# Designing a minibinder for a cytochrome c domain

The target is a cytochrome c domain-containing protein from Pseudomonadota.

Target sequence: MSLRTLLFAVLASASATSMADEQLELGKKVFTEQAQPSCTICHALNDAGSAGEIGPNLDELKPSAEQVSNAVKSGVGIMPAFGDSLSEQQIKAVAHYVESVTGK

Starting binder sequence: SGLSLAEQEAAFEELMEEAQRRARLFAKQMRKAKSKEEVRMIIEVLDNAYKYMLGEADEYLDGELRAELKAKFKELYEELMAIAEARLQ

Here is the predicted structure of the unmutated complex.
């Protein structure tokens, strides 16, 4: 494998990682800062450093992106709805983030 | 409600226990809060939880059982708000 081929593969990987990092970073920012009230108040999630106990521990629950999106948009039980305060892009980003950091 | 008296009494006990458990978690979270802004966020969640629990009492109970449970929910809510107000001073 030539040095140029190895260099090209590294650059391609960096670009893909950068795009994935941006989506995960937006989702994490929604989780910690943009949602009001903050998700961290109620939910434990190791990647976010949150230890809230009022709602489910998300590392244990391991929800799908669809489950997170529906709950965030419409609320469930004591969890408030965020559909009027978060954009569709923000809801998709936080749903993707939670699914990604809690399950494989 | 549609439930028998025995079923309503069982629902009353379950809802009471859940409310008391949730109240302890809210109090813990309020004491752990690192800023007045965090306390205000916890109050927002508490208000939503209170409305939800009142709705549960309305759904499963009627008469004196409903009234008694809702009075207890109000008592718990007021105790938690006192803790929150102390943290906001």
């Amino acid at each position: 494998m030539s040095l140029r081929t190895l260099l090209f593969a590294v650059l391609a990987s960096a670009s893909a990682t950068s795009m994935a990092d941006e989506q995960l970073e937006l989702g994490k920012k929604v989780f910690t800062e943009q949602a009001q009230p903050s998700c961290t108040i109620c939910h434990a999630l190791n990647d976010a450093g949150s230890a809230g106990e009022i709602g489910p521990n998300l590392d244990e629950l391991k929800p799908s992106a669809e489950q997170v999106s529906n709950a965030v948009k419409s609320g469930v039980g004591i969890m408030p709805a965020f559909g009027d305060s978060l954009s569709e892009q923000q809801i998709k980003a936080v749903a993707h983030y939670v699914e990604s950091v809690t399950g494989k | 409600s549609g439930l028998s008296l025995a079923e309503q009494e069982a629902a009353f006990e379950e809802l009471m226990e859940e409310a008391q458990r949730r109240a302890r978690l809210f109090a813990k979270q309020m004491r752990k809060a690192k800023s007045k802004e965090e306390v205000r966020m916890i109050i927002e969640v508490l208000d939503n939880a209170y409305k939800y629990m009142l709705g549960e009492a309305d759904e499963y109970l009627d008469g004196e059982l409903r009234a008694e449970l809702k009075a207890k929910f109000k008592e718990l809510y007021e105790e938690l708000m006192a803790i929150a107000e102390a943290r906001l001073q």

All structures and binding effects described here are computed predictions, not measurements.

## 1. E38D and M41I

On binder helix 2, E38 grazes target I41 and M41 rests against it. With E38D and M41I together, is predicted binding increased, decreased or unchanged?

Greatly decreased, so the starting design remains the baseline. The mutant cannot be placed on the target with confidence. Both side chains get shorter and may lose their reach, but neither replacement can be blamed alone.

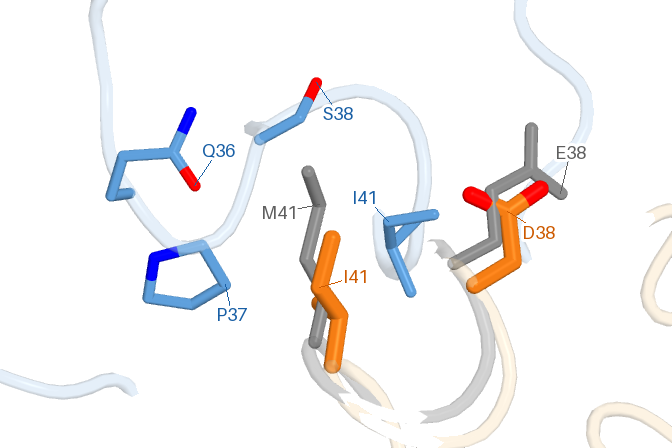
M41I and E38D near target Q36, P37, S38 and I41, with old side chains gray, new ones orange and target residues blue. Dashes in these pictures mark polar contacts in a single prediction; the text counts only contacts that most of the models share.

## 2. E44M

Binder E44, on helix 2, lies against target P37. Is E44M predicted to be beneficial, detrimental or neutral?

Beneficial, and this mutant becomes the baseline. M44 keeps the contact with target P37. A flexible, nonpolar side chain probably suits the proline ring better than a charged one does.

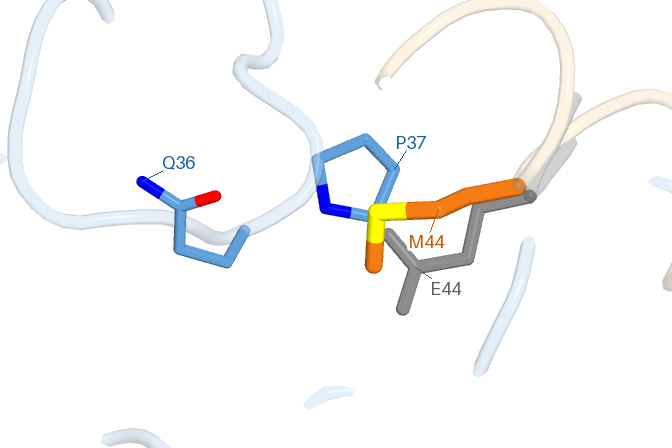
E44M beside target Q36 and P37.

## 3. A49W

Binder A49, on helix 2, touches target I78. Where does A49W stand relative to the baseline in predicted binding?

Far behind, so A49 stays. W49 still touches target I78, and binder R22 gains a hydrogen bond to the backbone of target I54. These contacts do not explain the decline, though tryptophan may be too bulky to fit comfortably.

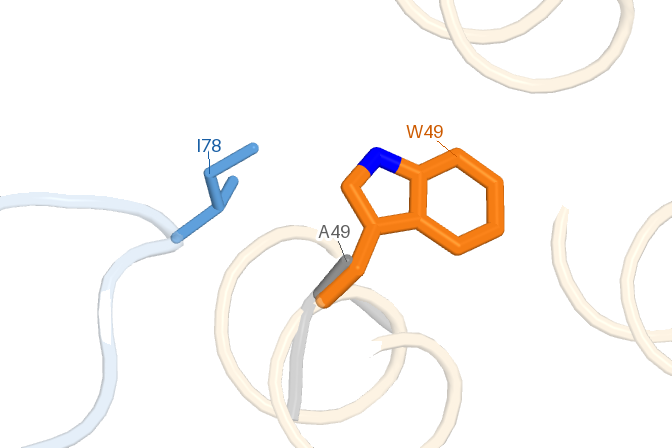
A49W beside target I78.

## 4. F26A

Binder F26, on helix 1, leans on target I54. Should we expect F26A to boost binding?

No, expect a steep decline, and F26 is kept. No reliable bound arrangement emerges for this mutant. Removing the ring probably takes away nonpolar surface that covers target I54, and may also loosen the binder's own packing.

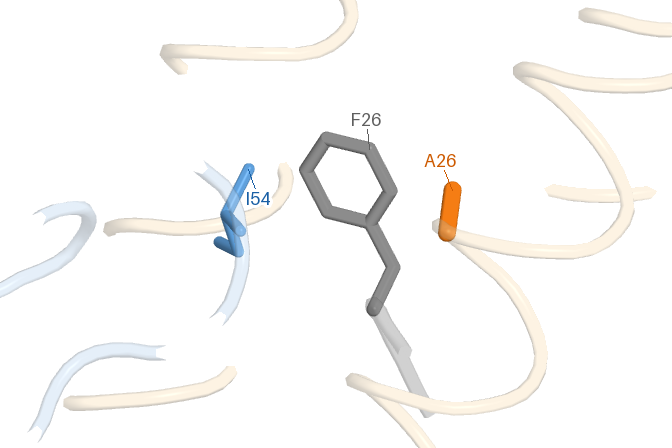
F26A beside target I54.

## 5. E38W

In the baseline, binder E38 sits against target I41. Does E38W leave predicted binding increased, decreased or unchanged?

Decreased, so the baseline holds. W38 reaches target T40 as well as I41, so lost contact is not the explanation. The large ring may sit awkwardly, or the glutamate's charge may be useful near the start of helix 2.

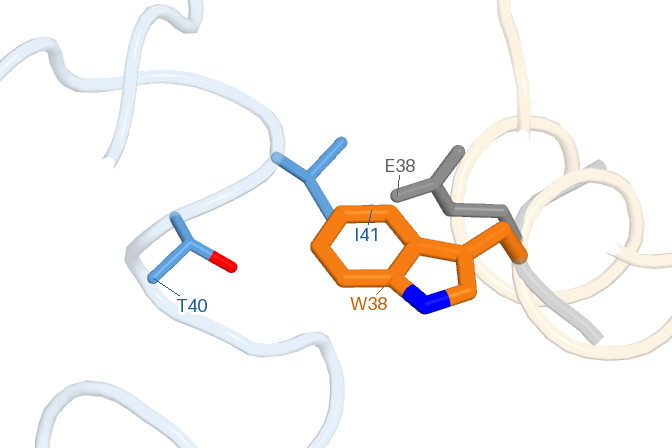
E38W beside target T40 and I41.

## 6. M44Q and Y52L

On binder helix 2, M44 meets target P37, while Y52 covers target G77 and I78. Which word fits the predicted effect of M44Q with Y52L: beneficial, detrimental or neutral?

Strongly detrimental, and neither is kept. Q44 only brushes target Q36 and P37. L52 still meets target G77 and I78, but binder N48 loses its packing against target P80. Added polarity at 44, the missing ring at 52, or both could be responsible.

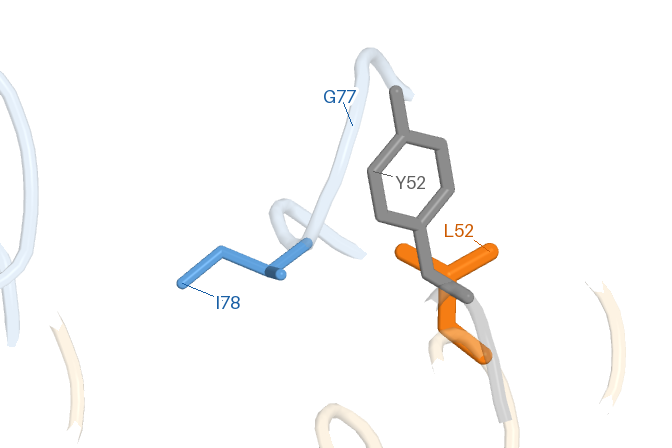
Y52L beside target G77 and I78.

## 7. R22Y

Binder R22, on helix 1, rests on target I78. In modelled binding, is R22Y ahead of the baseline, behind it or level with it?

Ahead, so R22Y joins E44M in the baseline. Y22 touches the same target residue. Its flat ring probably gives the nonpolar isoleucine a better partner than the flexible, charged arginine does.

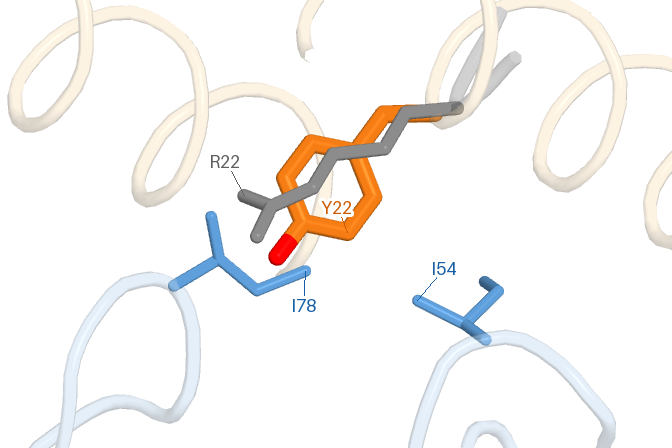
R22Y near target I54 and I78.

## 8. A49F

Binder A49 meets target I78 with only a methyl group for a side chain. Should we expect A49F to strengthen binding?

No, expect a decline, so alanine remains. F49 keeps the contact, and binder Y22 now also touches target I54. As with tryptophan, the likely difficulty is bulk, since a ring here may alter how the helices settle on the target.

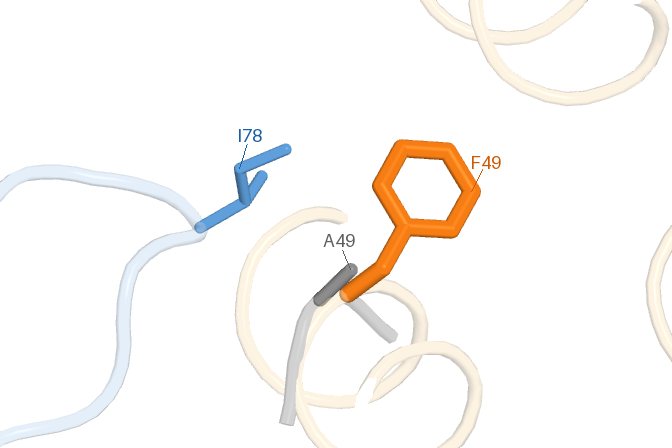
A49F beside target I78.

## 9. V45L

Binder V45, on helix 2, nestles against target P37 and C42. Does V45L increase predicted binding, decrease it or leave it unchanged?

It is about unchanged, and V45 stays. L45 adds target I41 and P80 to its partners. Binder K28 and Q29 gain packing against target E53 and I41 respectively, while binder M44 loses target Q36. The gains and the loss may offset each other.

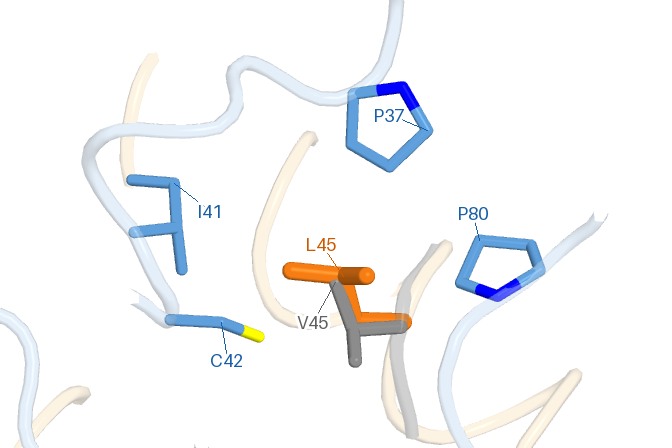
V45L among target P37, I41, C42 and P80.

## 10. L25P and A49E

Binder L25, on helix 1, contacts target I54, and binder A49 contacts target I78. Is L25P with A49E expected to be beneficial, detrimental or neutral?

Severely detrimental, and both are dropped. The mutant has no dependable position on the target. Proline can disrupt a helix, and glutamate would put a charge beside a nonpolar side chain, but their effects cannot be separated here.

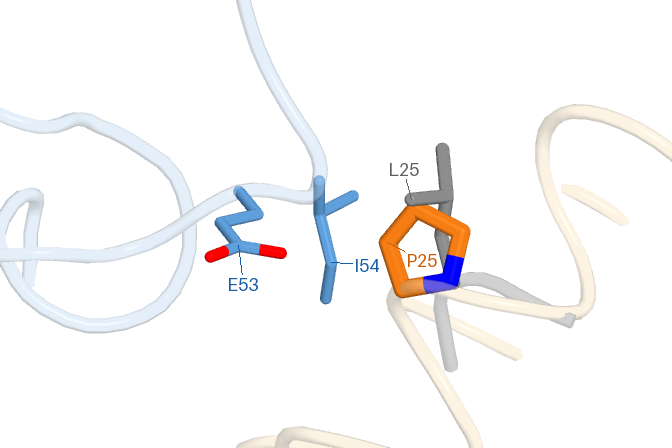
L25P near target E53 and I54.

## 11. Y22M

Binder Y22 lies against target I78. Where does Y22M place relative to the baseline in computed binding?

Behind it, so Y22 is retained. M22 still touches target I78. With tyrosine favored over both arginine and methionine, the ring's shape or rigidity seems to matter beyond the mere absence of charge.

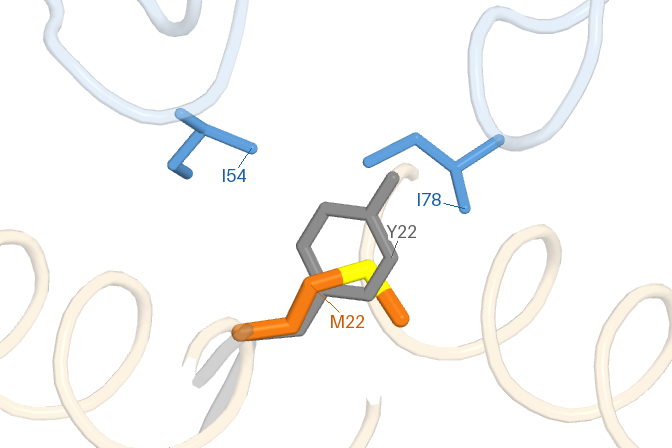
Y22M near target I54 and I78.

## 12. M53Y

Binder M53, on helix 2, makes no consistent contact with the target. Should we expect a boost in binding from M53Y?

Yes, a boost is likely, and M53Y enters the baseline. Y53 reaches target I78, joining binder Y22, A49 and Y52. The ring probably helps by shielding more of that isoleucine from water.

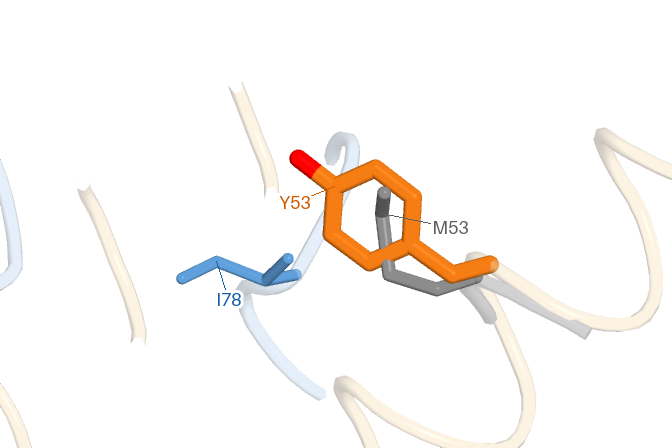
M53Y beside target I78.

## 13. A67E

Binder A67, on helix 3, has no regular partner on the target. After A67E, is predicted binding increased, decreased or unchanged?

Essentially unchanged, and the replacement is not kept. E67 likewise finds no partner, although binder F26 picks up a contact with target I78. The position is probably too far from the interface for its charge to matter much.

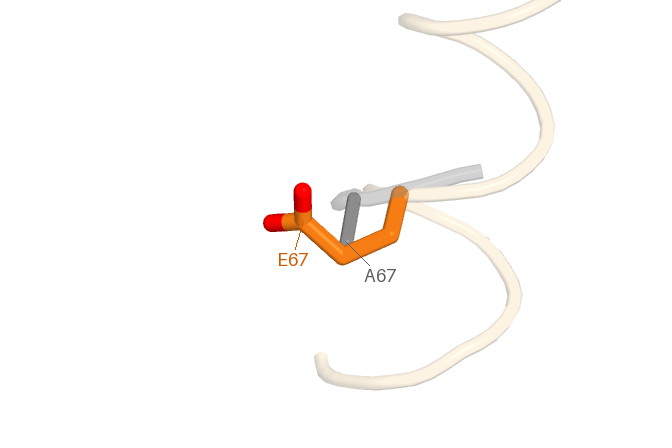
A67E, with no target residue close enough to be drawn.

## 14. Q29A and F73A

Binder Q29, on helix 1, hydrogen-bonds to the backbone of target I41 and touches target I54. Binder F73, on helix 3, has no lasting target contact. Is Q29A with F73A predicted to be beneficial, detrimental or neutral?

Beneficial, and both join the baseline. A29 gives up the hydrogen bond but still touches target I54, while A73 stays out of the interface. Binder F26 gains target I78, and binder I42 loses its packing against target I41. The smaller side chains may let the binder settle differently, but neither replacement can take the credit alone.

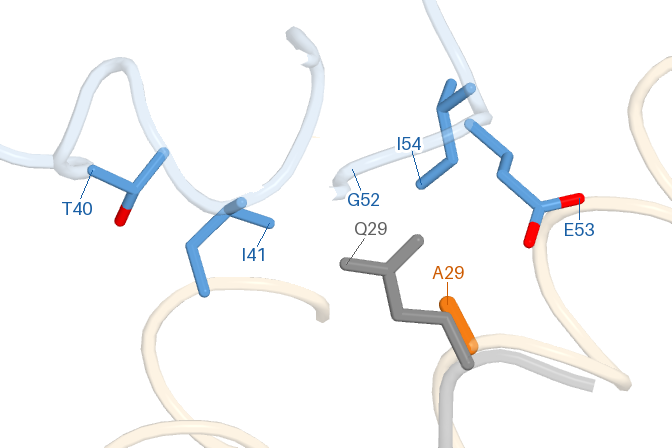
Q29A near target T40, I41, G52, E53 and I54.

## 15. V45I

Binder V45 touches target P37 and C42. How does V45I compare with the baseline in predicted binding?

Roughly level, so valine is kept. I45 holds both contacts and adds target I41. As with leucine, the site appears to accept a slightly larger aliphatic side chain without rewarding it.

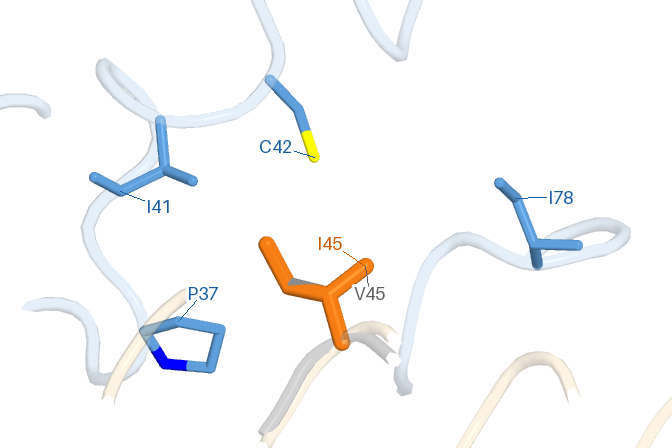
V45I among target P37, I41, C42 and I78.

## 16. I42E

Binder I42, on helix 2, only skims target I41. Should we expect I42E to improve binding?

No, expect a decline, and I42 stays. E42 presses against target I41, and binder Y22 gains target I54. However, binder F26 loses target I54 and I78, and binder A29 also loses target I54. A charge here may disturb the packing between the helices and shift helix 1.

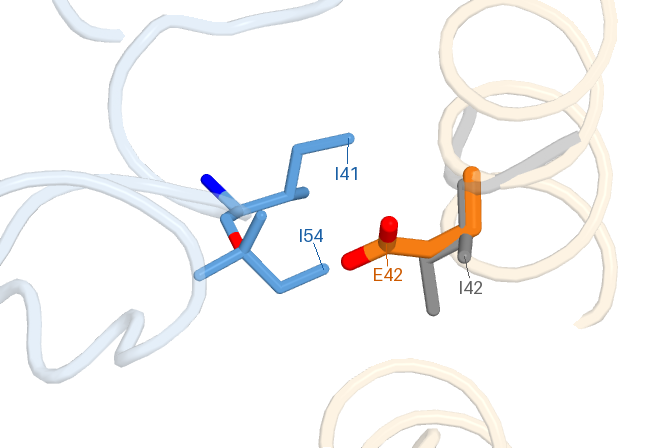
I42E near target I41 and I54.

## The resulting design

The best design is mutant 14, which carries R22Y, Q29A, E44M, M53Y and F73A. Its predicted binding is far better than that of the starting design, and its interface is modelled with confidence.

Final binder sequence: SGLSLAEQEAAFEELMEEAQRYARLFAKAMRKAKSKEEVRMIIMVLDNAYKYYLGEADEYLDGELRAELKAKAKELYEELMAIAEARLQ

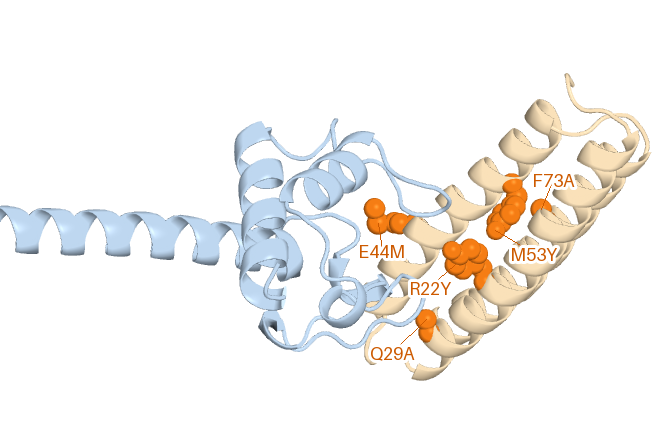
The whole final complex, with the target pale blue, the binder pale orange and side chains that differ from the start as orange spheres.

## What this target wants from a binder

The predictions favor a largely nonpolar face on helices 1 and 2. Around target I78, they favor tyrosines at binder positions 22 and 53 and a small alanine at 49. Binder Y52 covers target G77 and I78, though its ring is never tested alone. Binder N48 hydrogen-bonds to the backbone of target I78 and rests on target P80.

At target P37, the predictions prefer methionine to glutamate at binder position 44, while valine, leucine and isoleucine serve about equally at 45. Target I54 is met by binder L25, F26 and A29, with the clearest evidence for keeping the F26 ring. Binder E38 and M41 cover target I41, and binder K28 and K32 form salt bridges with target E53.

The predictions disfavor large rings at binder position 49, tryptophan at 38 and glutamate at 42. Proline at 25 and shorter side chains at 38 and 41 are suspect, but appear only in paired replacements. Extra contacts alone do not reliably improve predicted binding, so the size and chemistry of each side chain need to match its site.